The target is PLASTID MOVEMENT IMPAIRED 1 (PMI1) from Arabidopsis thaliana, or possibly one domain of it. Its binding site combines strands, whose exposed backbone can pair with another chain, and neighbouring loops. The binder is a 120-residue nanobody, numbered sequentially rather than by an antibody scheme.

Target sequence: LVRIGMQKLSCLLSVEVVAAQNLPASMNGLRLGVCVRKKETKDGAVQTMPCRVSQGSADFEETLFIKCHVYYSPANGKGSPAKFEARPFLFYLFAVDAKELEFGRHVVDLSELIQESVEKMNYEGARVRQWDMNWGLSGKAKGGELALKLGFQI

Starting nanobody: EVQLVESGGGLVQPGGSLRLSCAASGFTISNSYKIGWVRRAPGKGEELVAHISGSPTYYSYANSVAGRFTISADISKNTAYLQMNSLRVEDTAVYYCARSSPSEESFDYWGQGTLVTVSS

Co-folded model of the target and the binder:
């Protein structure tokens, strides 16, 4: 609404949810999910289907896709690069049948991924990038980790 | 009441394509109800294939089908689709369309299933 001079970039965020690993034995048998949502609006959440923990691991092997947009100010051709407005996404592991349990949160700003991708395109000629994330878990999952691969397309 | 009717299954050669349809009634796909495709191969349990949230803004795939299958919805026909390309023998299964509600994490209504056979 008040983004005068900015342009809209339509993006597809991809989130490959690989696994939650090295989970304590007390978590075996729990059904876990991974939720991704826009931090700003609290709605529009997407989550994996439930995955049961077995032998300290929940092997999701599911890729989530989220259509979104990012506003930006174009590069001016005088050495000023394009500037992207923040687009934070919230990521968290949750227990389907015990939603009071918390295992930590992680915020990833899509605008920072886009900015990094633009810079590397100048050196590598690659349009699409993948970021491997290995997120340490907390709470009752302390010692465990959440493995994700993030990407985007325009 | 709530019904899901699959169609589009059949026999196809490896590398071929099929499009499955899931006609929904008794609820509206665009009202936050999720539609998923689940398959069951002989001697195996249920495997999630894909699902799409009530708005076609969000969707997911099992990694085993990512890049080959596309889930979509036509809100005007209250119908979800699964486009299956580059089919493999291991894709042979009965494919079920299923619904989950916003407040539940599992599927509550299931269709009758449609058989997909991939073989030469």
């Amino acid at each position: 609404l008040v983004r005068i001079g900015m342009q809209k970039l339509s993006c597809l965020l991809s989130v490959e949810v690989v696994a939650a690993q090295n989970l304590p034995a007390s978590m075996n048998g729990l059904r876990l999910g991974v939720c991704v949502r826009k931090k700003e609006t609290k709605d529009g959440a997407v989550q994996t289907m439930p995955c049961r923990v077995s032998q300290g691991s929940a092997d999701f092997e599911e890729t989530l896709f989220i259509k979104c947009h990012v506003y930006y100010s174009p590069a001016n051709g005088k050495g000023s690069p394009a500037k992207f407005e923040a687009r934070p996404f919230l990521f968290y592991l949750f227990a389907v049948d015990a939603k009071e349990l918390e295992f930590g949160r992680h915020v990833v700003d899509l605008s920072e991924l886009i900015q990094e991708s633009v810079e590397k395109m100048n050196y590598e000629g690659a349009r699409v990038r993948q970021w491997d994330m290995n997120w340490g878990l907390s709470g009752k999952a302390k010692g465990g980790e959440l493995a994700l691969k993030l990407g985007f397309q325009i | 009441e709530v019904q899901l009717v699959e169609s589009g299954g059949g026999l196809v050669q490896p590398g071929g394509s099929l499009r499955l349809s899931c006609a929904a009634s008794g609820f509206t796909i665009s009202n936050s109800y999720k539609i998923g495709w689940v398959r069951r191969a002989p001697g195996k349990g249920e495997e999630l294939v894909a699902h799409i949230s009530g708005s076609p803004t969000y969707y997911s795939y099992a990694n085993s089908v990512a890049g080959r299958f596309t889930i979509s919805a036509d809100i005007s026909k209250n119908t979800a689709y699964l486009q299956m390309n580059s089919l493999r023998v291991e894709d042979t299964a009965v494919y079920y369309c299923a619904r989950s509600s916003p407040s539940e994490e599992s599927f509550d209504y299931w269709g009758q299933g449609t058989l997909v056979t991939v073989s030469s």

At the start, the binder's CDR2 loop and adjoining framework pair with the backbone of target E61, T63, F65 and K67. All structures and binding outcomes here are computed predictions, with no laboratory measurement behind them.

## F107M

Binder F107, in CDR3, rests against target M49. What happens with methionine in its place?

Predicted binding is about the same, and the start remains the running best. The mutant cannot be placed reliably on the target, so its contacts are uncertain.

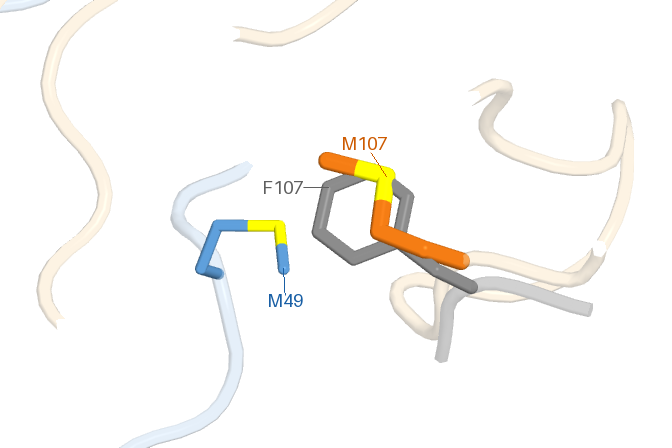
F107M beside target M49, with the old side chain gray, the new one orange and target residues blue. Here and below, any dashes link polar atoms that lie close in one sampled model; a bond that most other predictions lack is treated as absent in the text.

## H51Y

Binder H51, in CDR2, also touches target M49. How does tyrosine compare?

The mutant is expected to be a far stronger binder and becomes the running best. Y51 keeps the M49 contact and adds hydrogen bonds to target E62 and the backbone of Q47. Its longer reach probably lets it meet polar partners while covering the methionine.

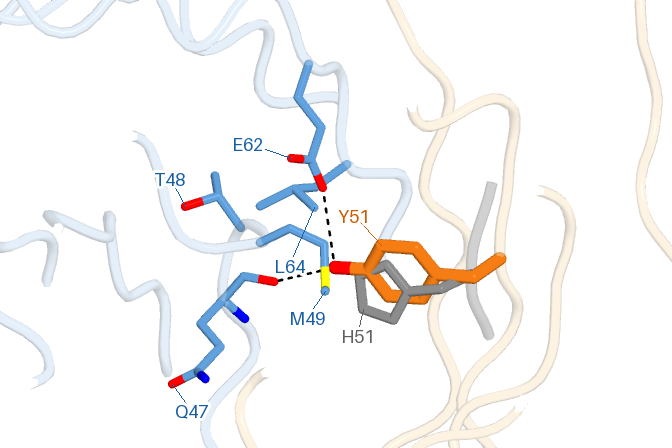
H51Y among target Q47, T48, M49, E62 and L64.

## K34L

Binder K34, in CDR1, has no lasting contact with the target. What does leucine do here?

A much weaker binder is expected. L34 makes no steady contact either, but binder Y58 loses its hold on target Q47 and L64. The lysine may support CDR2 indirectly, although its own contacts do not explain the result.

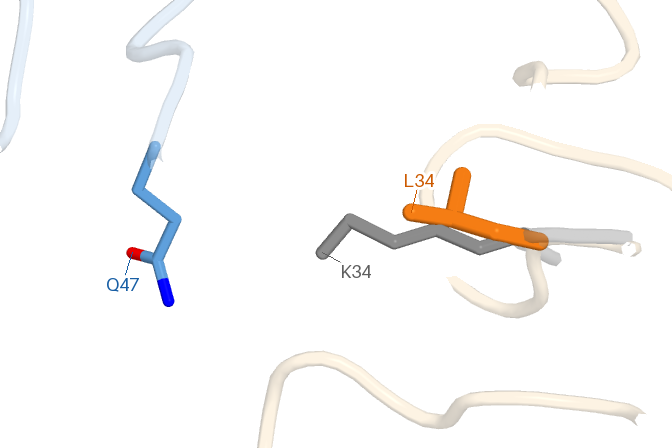
K34L near target Q47.

## P56M

In CDR2, binder P56 lies against target loop residues G44 and A45. How does methionine fare?

This mutant is expected to bind far more weakly. M56 only grazes target K67, and the hydrogen bonds from binder Y51 to target E62 and binder Y58 to target Q47 disappear. Proline's rigid ring may hold CDR2 in a shape that suits both tyrosines.

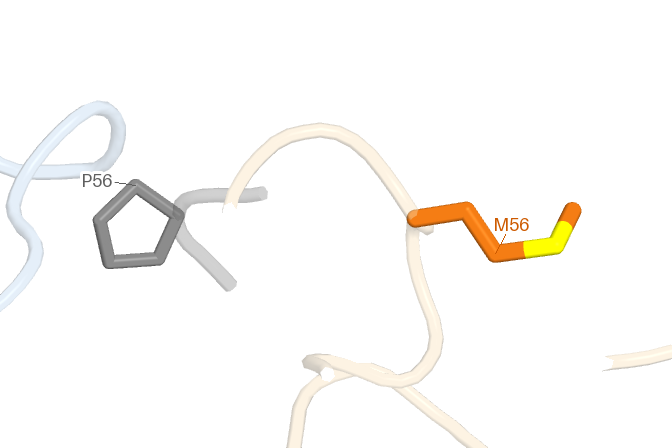
P56M, with the old binder laid onto the new pose and no target residue close enough to draw.

## P56S

What if the same proline, beside target G44 and A45, becomes a small serine?

The expected result is a weaker binder, so proline stays. S56 scarcely reaches target K67, and the same two hydrogen bonds go. Losses with both a long and a short replacement suggest that proline's shape matters more than its size.

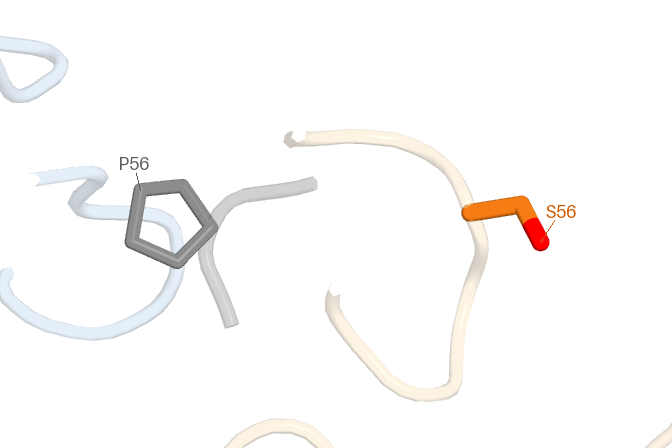
P56S, with the old binder overlaid on the new pose and no target residue near enough to show.

## Y59F

Binder Y59, in CDR2, pairs with the backbone of target F65, leans on F65 and K67, and hydrogen bonds to K67. What follows from removing its hydroxyl?

The mutant is expected to be a much weaker binder. F59 keeps the pairing and packing but loses the K67 hydrogen bond, while binder Y51 parts from target M49 and E62. The hydroxyl may help position a ring of this size.

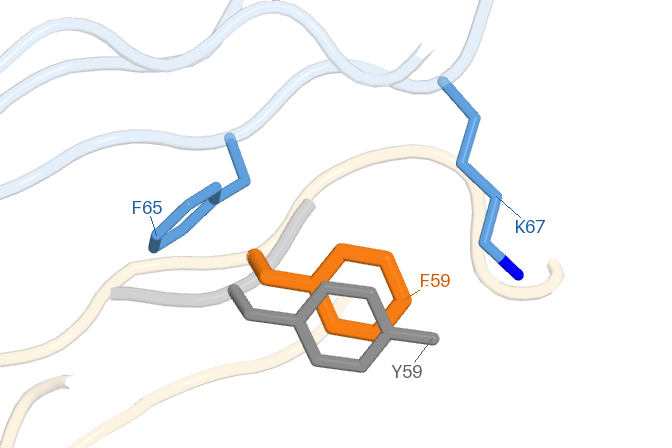
Y59F beside target F65 and K67.

## Y58I

Binder Y58, in CDR2, nestles against target V46, L64 and I66 and hydrogen bonds to the Q47 backbone. How does isoleucine compare?

Far weaker binding is expected, and no dependable pose emerges. Isoleucine is hydrophobic like this patch, but it is probably too short to span it and has no hydroxyl to offer.

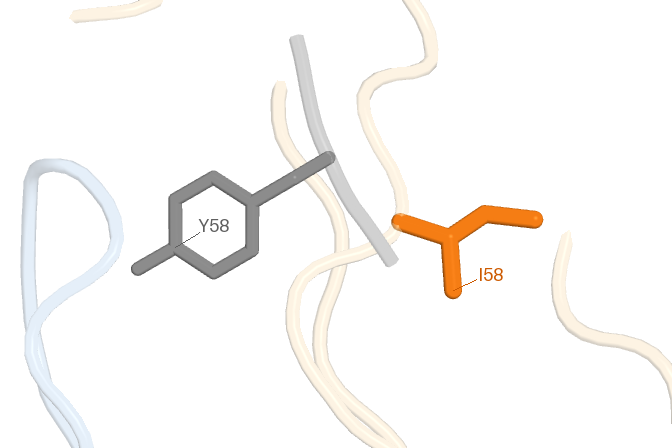
Y58I, with the old binder superimposed on the new pose and no target residue within drawing range.

## Y59W

What happens when binder Y59, which contacts target F65 and K67, becomes tryptophan?

A stronger binder is expected, and this mutant becomes the running best. W59 keeps its backbone pairing and packing with F65 and also reaches target L12. The broader ring plausibly makes up for the lost hydroxyl by covering more hydrophobic surface.

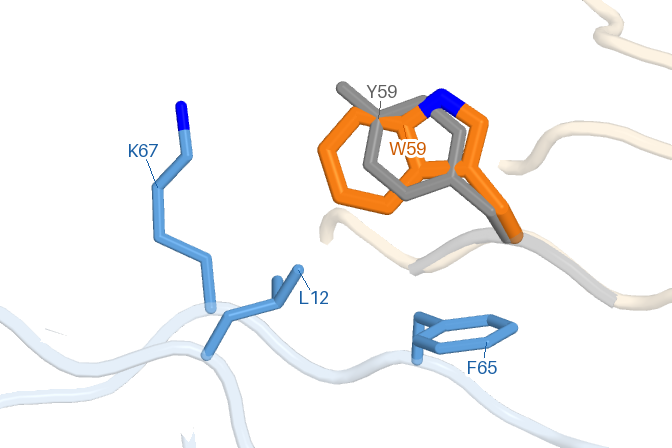
Y59W with target L12, F65 and K67.

## Y58L

Binder Y58 still bridges target V46, L64, I66 and the Q47 backbone. How does leucine fare there?

The mutant is expected to be a far weaker binder, so tyrosine stays. Its placement is too uncertain to describe contacts. Together with isoleucine, it suggests that hydrophobicity alone is insufficient here.

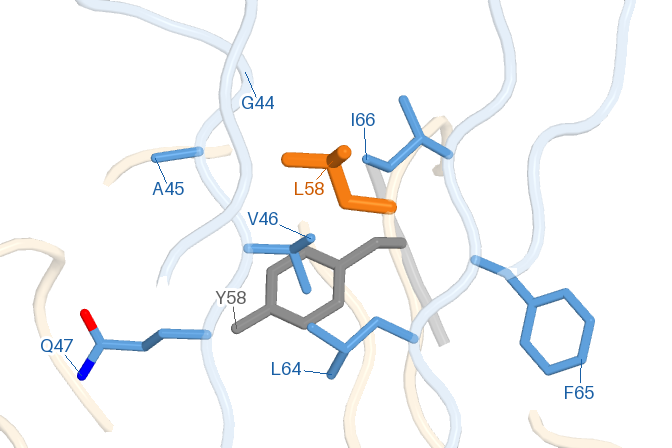
Y58L beside target G44 to Q47 and L64 to I66.

## S100Y

Binder S100, in CDR3, makes no consistent target contact. What does tyrosine change?

Expected binding is roughly level, and the mutation is not kept. Y100 reaches target M49 and P50, while binder Y58 loses contact with target I66. The gains and losses may cancel.

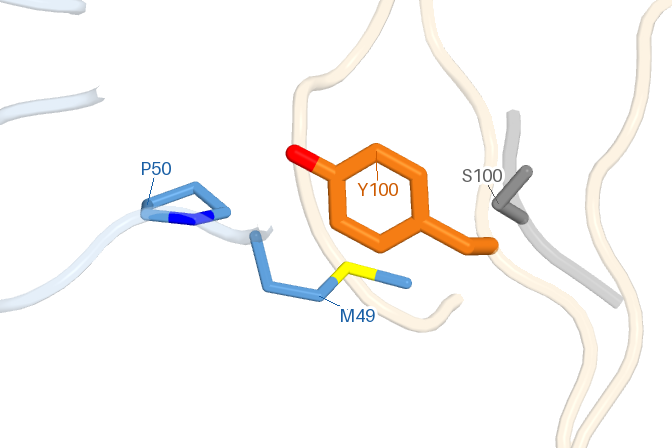
S100Y next to target M49 and P50.

## S100F

And what if that serine, with no steady partner on the target, becomes phenylalanine?

This mutant is expected to be a stronger binder and takes over as the running best. F100 settles against target M49 and P50 with no contacts lost elsewhere. A plain ring probably suits this nonpolar patch, where tyrosine's hydroxyl may be costly to accommodate.

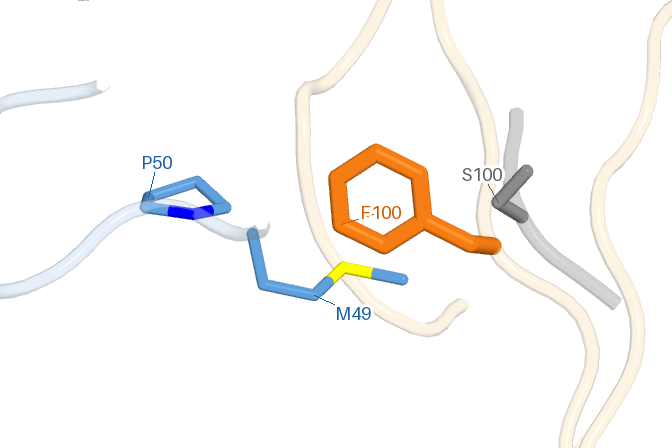
S100F next to target M49 and P50.

## Y51Q and E105S

Binder Y51 contacts target Q47, M49 and E62. In CDR3, binder E105 touches target V96, forms a salt bridge with K99 and bonds through its backbone to R31. What if the two become glutamine and serine, respectively?

The double mutant is expected to be a weaker binder and is set aside. Q51 keeps tyrosine's partners, while S105 touches V96 and hydrogen bonds to Q47 and K99. Binder P56 leaves target G44 and A45. Losing the ring or the salt bridge could be responsible, but the effects cannot be separated.

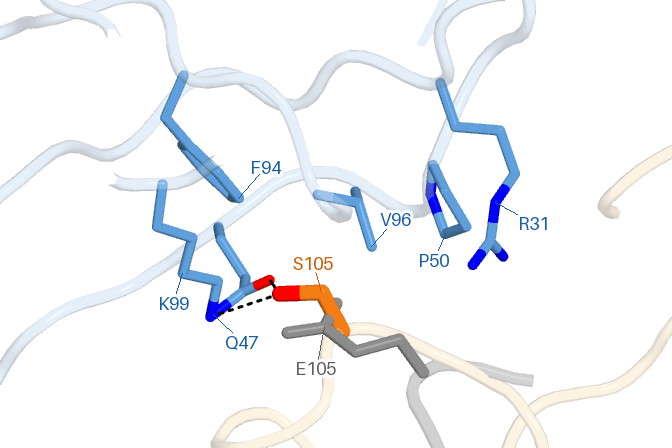
E105S among target R31, Q47, P50, F94, V96 and K99.

## E105Q

What if binder E105 alone, with its ties to target R31, V96 and K99, becomes neutral glutamine?

Little change in binding is expected, so E105 stays. Q105 gives up the K99 salt bridge, keeps R31 and V96, and gains a hydrogen bond to target Q47 and contact with P50. The charge seems dispensable when other contacts replace it.

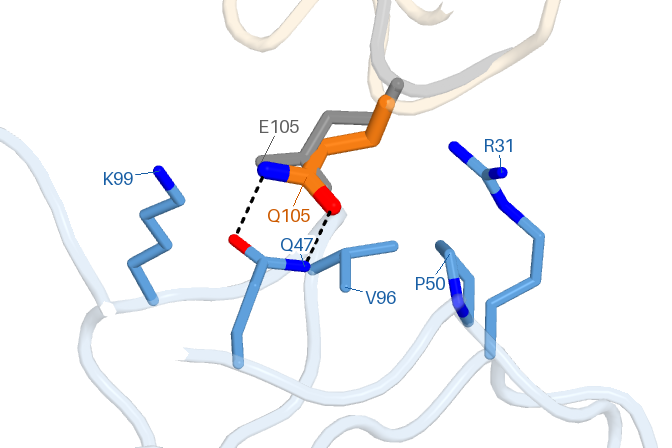
E105Q among target R31, Q47, P50, V96 and K99.

## W59E and F107W

Binder W59 now lies against target L12, F65 and K67, and binder F107 against target M49. How do glutamate at 59 and tryptophan at 107 fare together?

The mutant is expected to bind about as well, and neither mutation is carried forward. E59 retains only the backbone pairing with F65, while W107 still touches M49. One mutation may offset the other, but the contacts do not settle this.

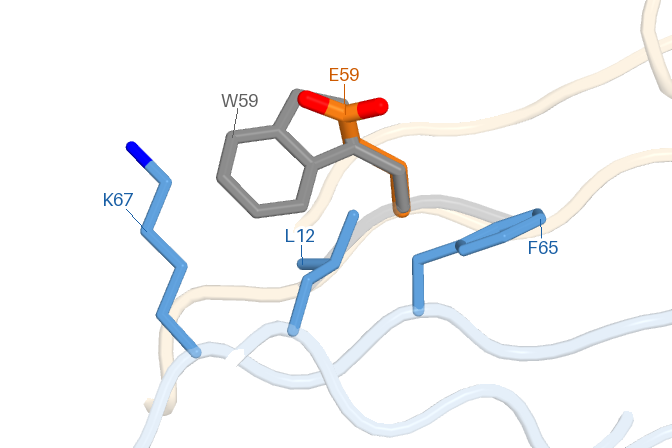
W59E with target L12, F65 and K67.

## The overall best design

The best variant carries H51Y, Y59W and S100F. It is expected to be a far stronger binder than the start, and its interface is predicted with confidence.

Final nanobody: EVQLVESGGGLVQPGGSLRLSCAASGFTISNSYKIGWVRRAPGKGEELVAYISGSPTYWSYANSVAGRFTISADISKNTAYLQMNSLRVEDTAVYYCARFSPSEESFDYWGQGTLVTVSS

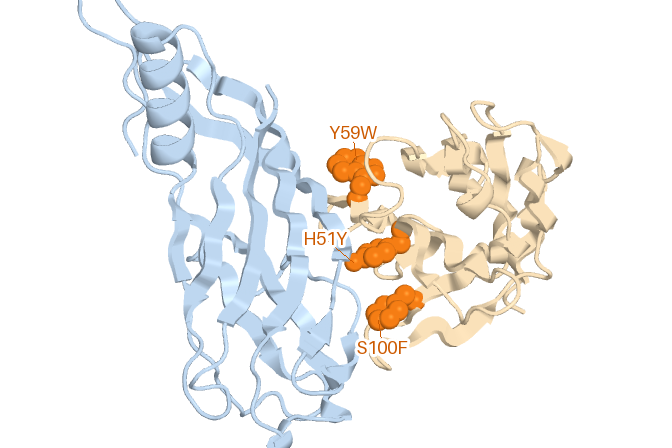
The final complex, with the target pale blue, the binder pale orange and the side chains at H51Y, Y59W and S100F as orange spheres.

The predictions favor a binder whose residues 59, 61 and 63 pair with the backbone of target F65, T63 and E61, with aromatic side chains alongside. Tyrosine is preferred at binder 51 and 58, where it combines hydrophobic packing with hydrogen bonds. Tryptophan at binder 59 covers target L12 and F65, though a large ring there may not be essential. Phenylalanine at binder 100 suits target M49 and P50, and binder 105 accepts glutamate or glutamine.

The predictions argue against aliphatic replacements for binder Y58 and against phenylalanine at 59. They also favor keeping binder P56 and K34, which may hold the contacting residues in place.